# Reading a Binder Interface Through Its Mutants

The target is a DOPA 4,5-dioxygenase family protein from Gammaproteobacteria.

Target sequence: MSSNPHTQDHNLTNEQGNDLSNSHDSYHAHFYFDESSLALVTVLRTTIRDELGLEVGNLNTRLVGPHPQWSFAATFHHADFAAFVPWVKENRQDLSVLIHAVTGDDLIDHTEHVHWLGSAIKLDLSSF

Starting binder, the first template: NLNASPRQFRLLWNILRRVRRRLGVRIASIPIRIRMQILAAILAYARENGFEGVPAAEDEEEASEAERAIMEAVLPIIREILERWRQ

This is the structural model for those sequences.
């Protein structure tokens, strides 16, 4: 396993020093989980999809992409931000959630345009 | 703790969504802990009464006879959970 020390430092700095403002067109929210929180995220994902009408990915019970824990993603847009971000804060319980912009540059999106709810997690950026 | 298979979860979720007009609240506005409590109550009823094998209807607009029976039986339980949360 390789780690990118510049990437890890940027994640902590971005969470502490930069809030993610609603200045982008599109975002992903990644919800990280394990076996003990699988029921919680199943209800969260289904609520986001069916009641909030946002696009969701699969519940990944394998490591995918830069994500070093099990996760699922929701996609939301500029118009959703003001309602969705507070809803996530109220509903995530103890889960870590990464919110990042989607600009077309994966590395920038996962280093500079990020905001962590709960504990930040060290991403595996070696594939970018 | 909600211990449901993916197929069981789909049935429970469909039941909750179909009764939402009678619940008087949007499902997304119910705290997650209470949503999970409601789903667990529906599952307990289904297990106790032999409805665990009932498939979720594919058509969102049309519930099976078994789904409707579960809905009617659990509605007062769900109302009580929501009343306690709102107090």
């Amino acid at each position: 396993m390789s780690s990118n020390p510049h990437t890890q430092d940027h994640n902590l700095t971005n969470e502490q020093g930069n809030d993610l403002s609603n200045s982008h067109d599109s975002y992903h929210a990644h919800f990280y989980f394990d076996e003990s929180s699988l029921a919680l995220v199943t209800v969260l994902r289904t609520t986001i999809r069916d009641e909030l009408g946002l696009e969701v990915g699969n519940l990944n019970t394998r490591l995918v992409g830069p994500h070093p824990q099990w996760s699922f993603a929701a996609t939301f847009h500029h118009a959703d931000f003001a309602a969705f971000v507070p809803w996530v804060k109220e509903n995530r319980q103890d889960l870590s959630v990464l919110i990042h912009a989607v600009t077309g540059d994966d590395l920038i999106d996962h280093t500079e345009h990020v905001h962590w709810l709960g504990s930040a997690i060290k991403l595996d950026l070696s594939s970018f | 703790n909600l211990n449901a298979s993916p197929r069981q979860f789909r049935l429970l979720w469909n039941i909750l969504r179909r009764v939402r007009r009678r619940l008087g609240v949007r499902i997304a506005s119910i705290p997650i802990r209470i949503r999970m409590q409601i789903l667990a109550a529906i599952l307990a009823y289904a297990r106790e009464n032999g409805f665990e094998g009932v498939p979720a209807a594919e058509d969102e607009e049309e519930a099976s006879e078994a789904e409707r029976a579960i809905m009617e039986a659990v509605l007062p339980i769900i109302r009580e959970i929501l009343e306690r949360w709102r107090q």

The structures and binding effects described here are all computed predictions; none has been measured.

## Arginine 20 to glutamate, leucine 39 to isoleucine

What happens when the template takes a charge reversal in helix 1, arginine 20 to glutamate, together with a subtle reshaping in helix 2, leucine 39 to isoleucine?

Prediction: the double mutant is far less likely to bind, by the model, so the template stays as it is. In the template, binder Arg20 forms a salt bridge with target Glu51, and binder Leu39 packs against target Val43. The mutant has no reliably predicted placement on the target. Glutamate would put a negative charge where a positive one had met Glu51, which probably hurts, but the two mutations are not separated here.

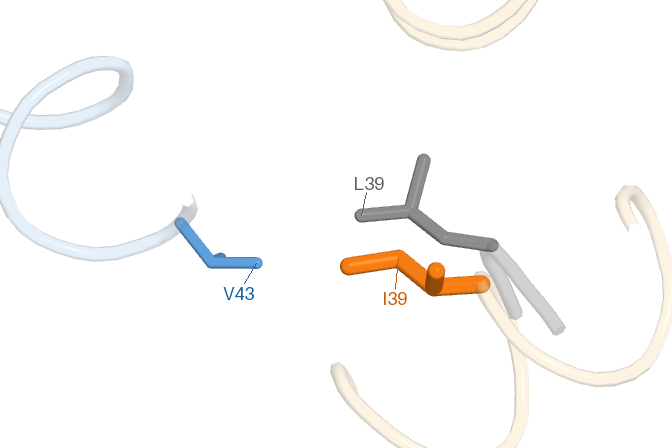
Leucine 39 to isoleucine, laid onto the template's pose, with the old side chain in gray, the new one in orange and target Val43 in blue. Throughout, dashed lines are the polar contacts of just the one model drawn; only those that persist from model to model count as bonds in the text.

## Arginine 17 to lysine, methionine 36 to alanine

Arginine 17 to lysine keeps a positive charge in helix 1, while methionine 36 to alanine trims a long side chain in helix 2. Can the template absorb both?

Prediction: the mutant is expected to be a much weaker binder, and neither mutation is kept. Arg17 had formed salt bridges with target Asp50 and Glu51 and a hydrogen bond to the backbone of Asp50; Lys17 holds no steady contact. Met36 had packed on Ala39, Leu40 and Val43, and Ala36 reaches only Leu40. The binder also shifts, and Trp13 loses its hydrogen bond to Asp50. The smaller alanine plausibly leaves part of the greasy contact unfilled, though the share of each mutation is unknown.

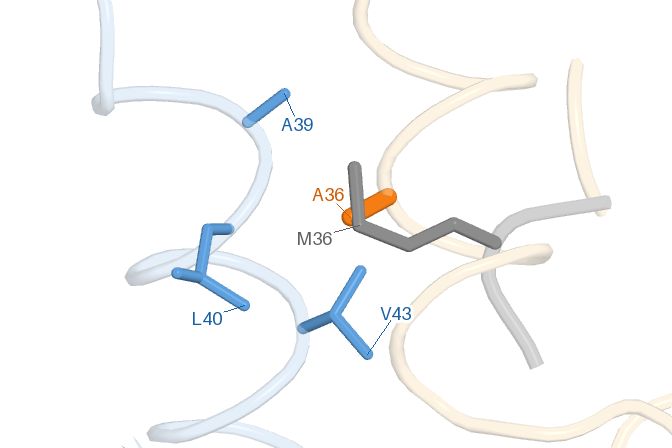
Methionine 36 to alanine, with target Ala39, Leu40 and Val43.

## Leucine 2 to threonine, leucine 39 to glutamine

Two leucines now become polar: leucine 2 to threonine in the loop before helix 1, and leucine 39 to glutamine in helix 2. How much does that matter?

Prediction: predicted binding is much weaker, and the template is unchanged. Leu2 made only slight contact with target Ala39 and Val43, whereas Leu39 packed on Val43. With both replaced, the model finds no dependable arrangement of the two proteins. Glutamine's polar end is a poor match for Val43, a likely part of the problem.

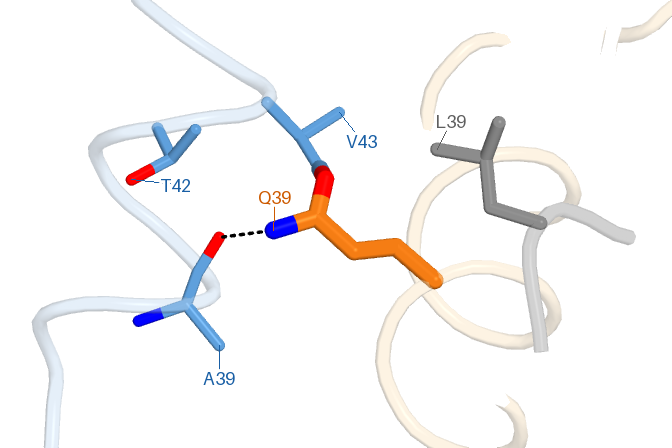
Leucine 39 to glutamine, with target Ala39, Thr42 and Val43.

## Isoleucine 30 to alanine, arginine 33 to proline

Isoleucine 30 to alanine falls in the loop between the first two helices, and arginine 33 to proline falls near the start of helix 2. Would these positions tolerate change?

Prediction: the pair is predicted to impair binding severely, so both original residues remain. Their direct contacts were minor: Ile30 grazed target Asn91, and Arg33 grazed Gln93. Even so, the mutant loses its confident placement. Proline is restrictive in a helix, so the damage may lie in the binder's own shape rather than in lost contacts.

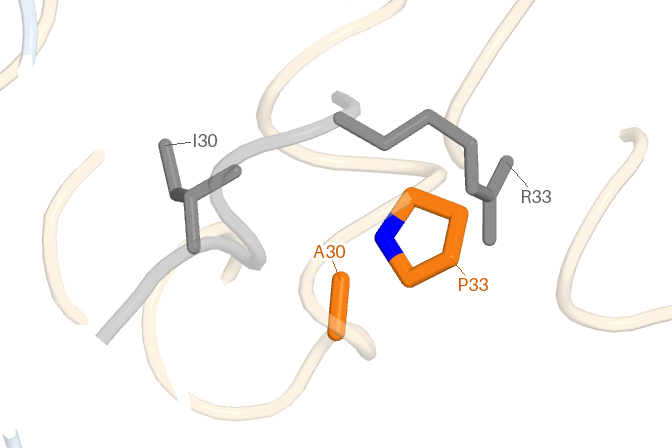
Isoleucine 30 to alanine and arginine 33 to proline, laid onto the template's pose, with no target residue close enough to be drawn.

## Arginine 17 to lysine, arginine 20 to serine

Here is arginine 17 to lysine again, this time beside arginine 20 to serine, also in helix 1. Does keeping one positive charge of the two suffice?

Prediction: predicted affinity decreases by a large margin, and the template keeps both arginines. Lys17 and Ser20 each lack steady target contact, so the salt bridges from Arg17 to Asp50 and Glu51, and from Arg20 to Glu51, all vanish. Trp13 also loses its contacts with Asp50. Binder Arg35 picks up a salt bridge with Glu51, but that does not make up the loss. Weaker charge pairing at the acidic pair is the likely reason.

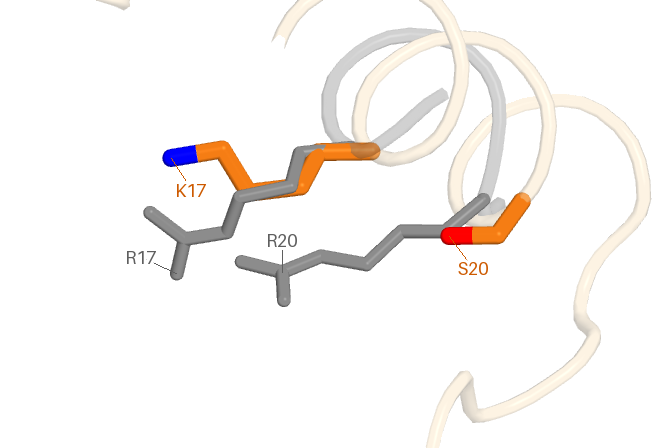
Arginine 17 to lysine and arginine 20 to serine, with the template laid onto the mutant's pose and no target residue close enough to be drawn.

## Arginine 33 to glutamate, leucine 39 to isoleucine

Leucine 39 to isoleucine returns, now joined by arginine 33 to glutamate at the start of helix 2. Does a different partner change the answer?

Prediction: the mutant is far less likely to bind, by the model, and the template carries on unaltered. Arg33 only brushed target Gln93, while Leu39 packed on Val43; no trustworthy pose remains to show what replaces them. Isoleucine is just as greasy as leucine, so any fault there would be one of shape. The contacts do not settle which mutation is responsible.

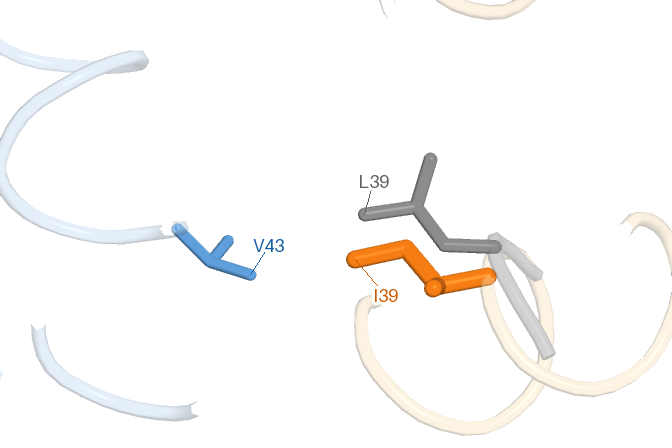
Leucine 39 to isoleucine, laid onto the template's pose, with target Val43.

## Glutamine 37 to glutamate, glycine 50 to asparagine

Glutamine 37 to glutamate adds a negative charge in helix 2, and glycine 50 to asparagine replaces the most flexible residue in a loop. What can such mutations do?

Prediction: the mutant is expected to be a stronger binder, a plain gain, and it becomes the new template with Glu37 and Asn50. Neither position has steady target contact before or after. The one listed change is a loss, the salt bridge from Arg20 to target Glu51. The contacts therefore do not explain the gain; a steadier binder fold is possible, but unproven.

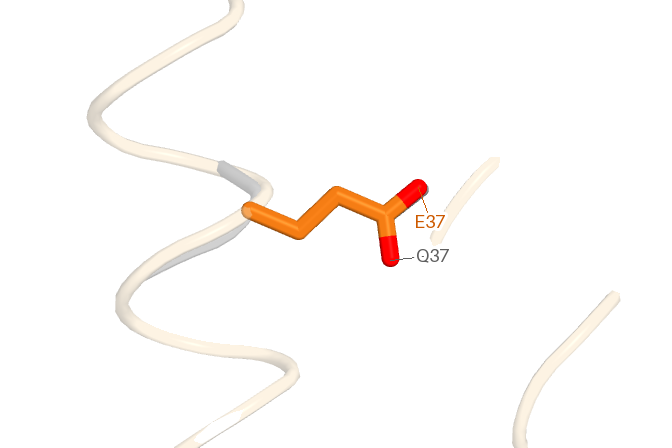
Glutamine 37 to glutamate, with no target residue close enough to be drawn.

## Arginine 17 to histidine, isoleucine 32 to glutamine

In the new template, arginine 17 to histidine alters helix 1 and isoleucine 32 to glutamine alters the start of helix 2. Can it hold on?

Prediction: binding is predicted to be impaired badly, and both mutations are dropped. Arg17 had bonded to the backbone of Asp50 and paired with Glu51. Ile32 had packed on Leu40, Val43, Leu44, Asn91 and Gln93. The mutant has no firm predicted pose. Histidine is usually less positively charged than arginine, and glutamine is less greasy than isoleucine, so either could contribute.

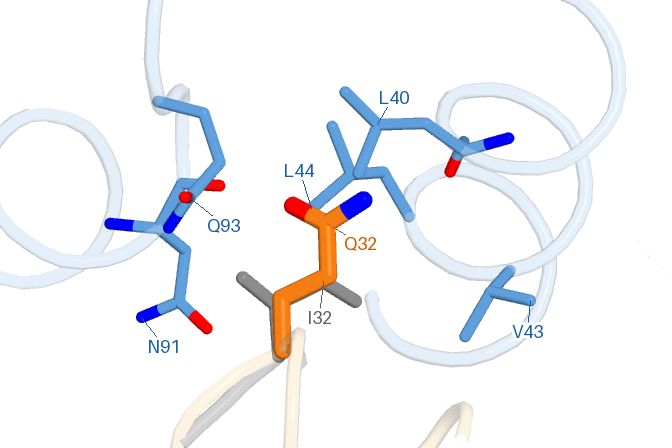
Isoleucine 32 to glutamine, laid onto the template's pose, with target Leu40, Val43, Leu44, Asn91 and Gln93.

## Arginine 35 to valine, alanine 46 to isoleucine

Arginine 35 to valine removes a charge from helix 2, and alanine 46 to isoleucine adds bulk farther along it. Is that a fair exchange?

Prediction: predicted affinity increases clearly, so Val35 and Ile46 join the template. Arg35 gives up hydrogen bonds to target Thr47 and Asn91, yet Val35 still packs on Val43. Position 46 has no steady contact either way. Elsewhere, Arg17 gains a salt bridge with Asp50 while losing its bond to that residue's backbone, and Ile32's backbone now hydrogen-bonds to Asn91. Valine suits a greasy neighbor such as Val43, a plausible but unisolated benefit.

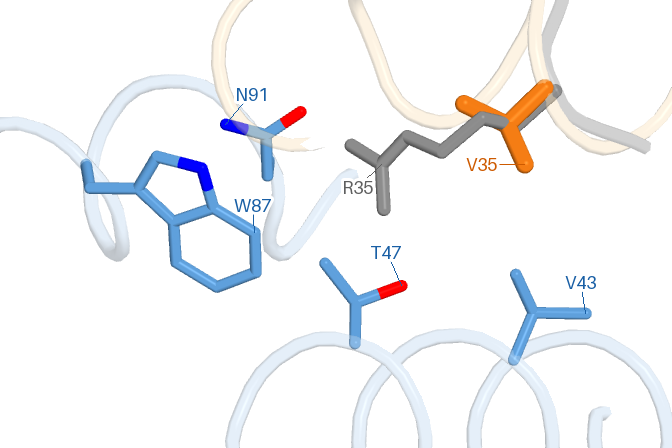
Arginine 35 to valine, with target Val43, Thr47, Trp87 and Asn91.

## Arginine 20 to glutamate, isoleucine 32 to tyrosine

Arginine 20 to glutamate comes back, paired with isoleucine 32 to tyrosine, a larger aromatic side chain. Will the updated template accept them?

Prediction: the mutant is expected to be a much weaker binder, and the template does not change. Arg20 by now has only a light touch on Glu51, but Ile32 is in the thick of Leu40, Val43, Leu44, Asn91 and Gln93. No confident placement survives. Tyrosine's extra bulk may not fit among those residues, though Glu20 could share the blame.

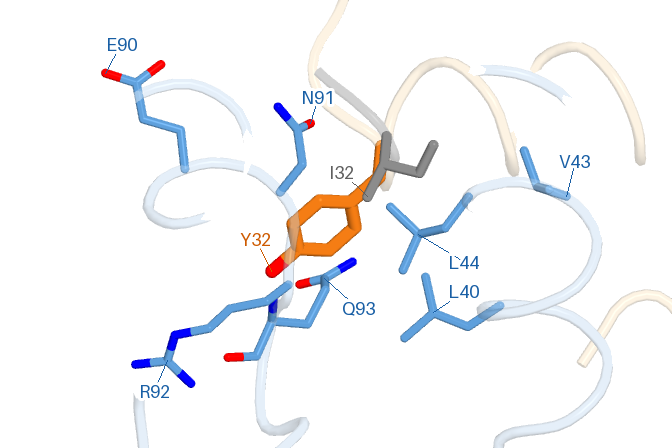
Isoleucine 32 to tyrosine, laid onto the template's pose, with target Leu40, Val43, Leu44, Glu90, Asn91, Arg92 and Gln93.

## Arginine 20 to glutamate, alanine 28 to proline

What if arginine 20 to glutamate is combined instead with alanine 28 to proline, in the loop between helices?

Prediction: binding is predicted to be about the same, so the template is retained. Glu20 sits near target Glu51, an unfavorable meeting of like charges. Pro28 keeps the backbone hydrogen bond to Trp87 and adds packing on Glu51 and Leu52, while Val35 loses its packing on Val43. Gains and losses may roughly cancel. Glu20 is evidently not ruinous in every setting.

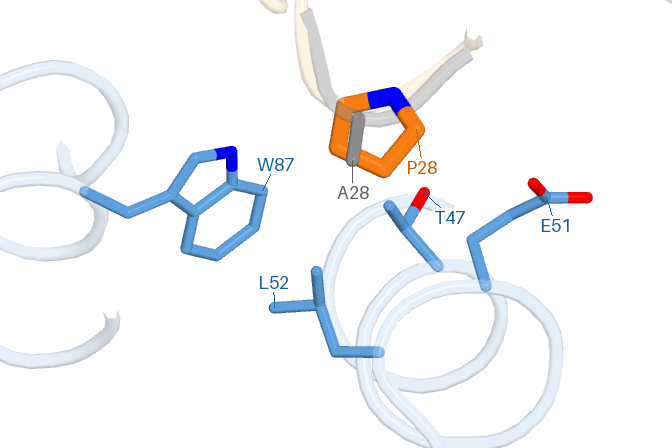
Alanine 28 to proline, with target Thr47, Glu51, Leu52 and Trp87.

## Phenylalanine 9 to glutamate, leucine 39 to aspartate

Two greasy residues become acidic: phenylalanine 9 to glutamate in helix 1 and leucine 39 to aspartate in helix 2. Where does that leave the binder?

Prediction: predicted binding is far weaker, and the template keeps Phe9 and Leu39. Phe9 had packed on Thr42, Val43 and Thr46; Glu9 keeps no steady contact. Asp39 merely grazes Val43, where Leu39 had packed. The salt bridge from Arg17 to Asp50 disappears too. Charged side chains are poor company for Val43, which probably explains much of the drop.

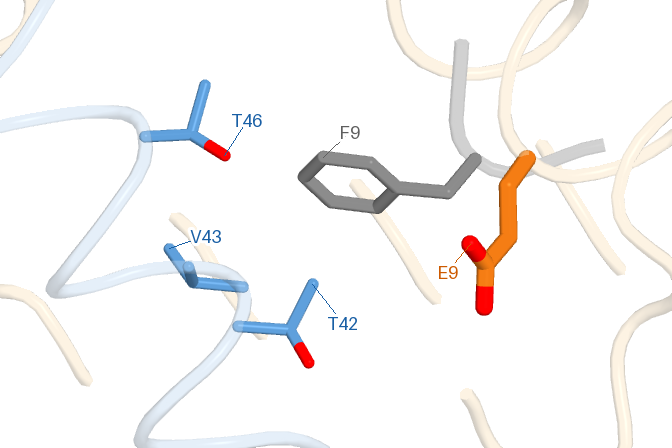
Phenylalanine 9 to glutamate, with target Thr42, Val43 and Thr46.

## Isoleucine 27 to arginine, isoleucine 32 to threonine

Isoleucine 27 to arginine puts a positive charge in the loop, and isoleucine 32 to threonine leaves a smaller, more polar side chain in helix 2. Do they shift the balance?

Prediction: the mutant is about as likely to bind as the template, by the model, and the template stays. Arg27 only skims Asp50 and Glu51, and Arg17 loses its salt bridge with Glu51. Thr32 drops its packing on Leu40 and Gln93 but keeps Val43, Leu44 and Asn91, adding a side-chain hydrogen bond to Asn91. Ala28's backbone bond moves from Trp87 to Glu51, and Leu39 no longer packs on Val43. The polar contact may offset some lost packing.

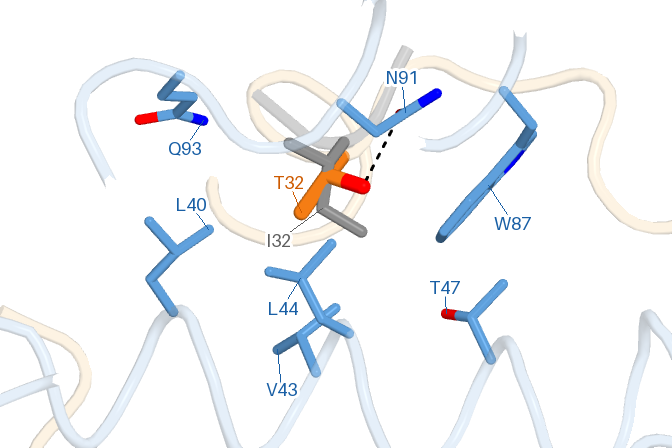
Isoleucine 32 to threonine, with target Leu40, Val43, Leu44, Thr47, Trp87, Asn91 and Gln93.

## Arginine 20 to glutamate, isoleucine 32 to arginine

Now arginine 20 to glutamate accompanies isoleucine 32 to arginine, so one positive charge leaves helix 1 and another enters helix 2. Does the swap work?

Prediction: predicted affinity decreases sharply, and neither mutation is adopted. The template's Ile32 packs on Leu40, Val43, Leu44, Asn91 and Gln93, while Arg20 has little contact to lose. The mutant's pose is not dependable. A long, charged side chain is likely a bad match for the greasy residues around position 32.

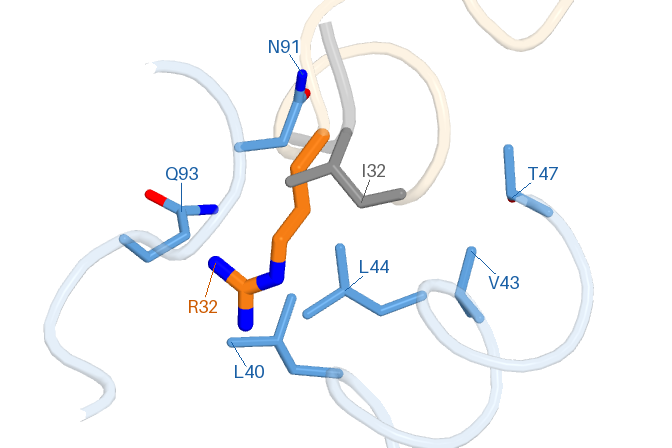
Isoleucine 32 to arginine, laid onto the template's pose, with target Leu40, Val43, Leu44, Thr47, Asn91 and Gln93.

## Valine 35 to tyrosine, methionine 36 to leucine

Valine 35 to tyrosine and methionine 36 to leucine are neighbors in helix 2, and both new side chains can pack. Is that enough?

Prediction: the mutant is much less likely to bind, by the model, so Val35 and Met36 stay. Tyr35 still packs on Val43, and Leu36 still reaches Leu40 and Val43 but loses Ala39. Ile32 trades Gln93 for Thr47 and Trp87, and Ala28's backbone bond to Trp87 is gone. Tyrosine's bulk may disturb the surroundings, but the contacts alone do not account for so large a fall.

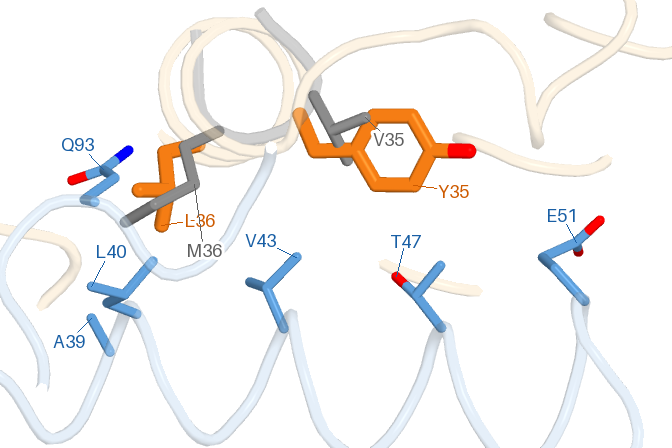
Valine 35 to tyrosine and methionine 36 to leucine, with target Ala39, Leu40, Val43, Thr47, Glu51 and Gln93.

## Leucine 2 to alanine, proline 31 to glutamate

Finally, leucine 2 to alanine shortens a side chain near the start of the binder, and proline 31 to glutamate adds a charge just before helix 2. Do these edge positions count?

Prediction: the mutant is expected to be a weaker binder, and the template is left alone. Leu2's light touch on Ala39 and Val43 disappears, while position 31 grazes Asn91 with either residue. Arg17 also loses its salt bridge with Asp50. An added negative charge may suit this acidic target poorly, but the cause is not isolated.

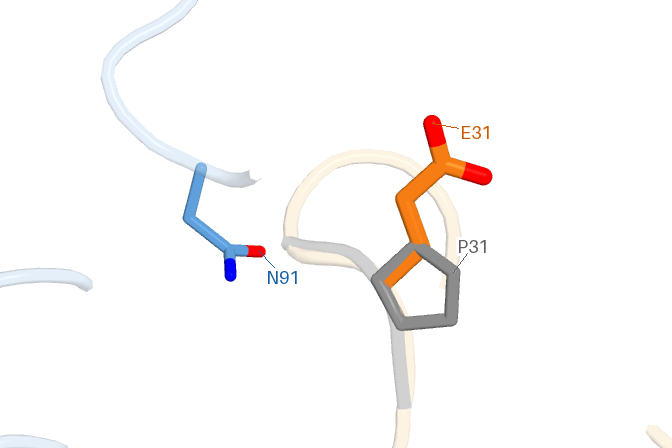
Proline 31 to glutamate, with target Asn91.

## The final design and what this target wants

The overall best is the template carrying Glu37, Asn50, Val35 and Ile46, and it is expected to be a far stronger binder than the starting design.

Final binder: NLNASPRQFRLLWNILRRVRRRLGVRIASIPIRIVMEILAAILAYIRENNFEGVPAAEDEEEASEAERAIMEAVLPIIREILERWRQ

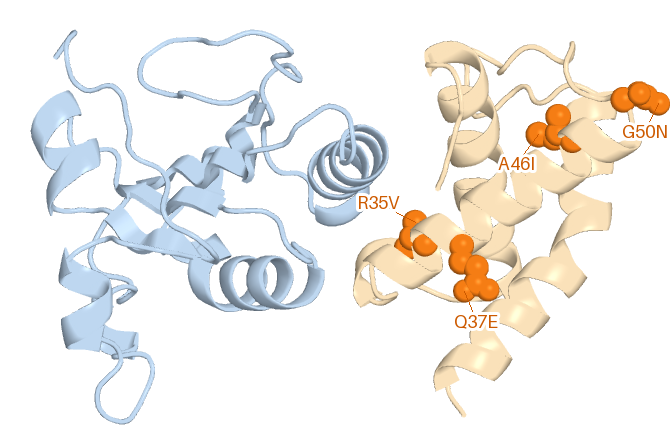
The whole final complex, with the target in pale blue, the binder in pale orange and the side chains that differ from the start as orange spheres.

The predictions favor a greasy patch beside a positively charged one. Binder Phe9, Ile32, Val35, Met36 and Leu39 gather around target Val43 and its neighbors. Polar, charged or bulkier replacements at position 32 came with large predicted losses, yet threonine, in another pair, held level. At 39, even isoleucine fared badly twice, always with a partner, so leucine is the safer choice. Valine at 35 is favored over arginine and tyrosine, though never tested alone.

Target Asp50 and Glu51 call for arginine at position 17: lysine and histidine both accompanied large losses, so positive charge alone may not suffice. Trp13, never mutated, also contacts this acidic pair. Position 20 is more forgiving, since glutamate was tolerated beside Pro28. The backbone of Ala28 contributes by bonding to Trp87.

What to avoid, then, is acid or excess bulk in the greasy patch, and the loss of Arg17. Positions away from the target deserve attention too: the changes at 37 and 50 came with a predicted gain that no contact explains.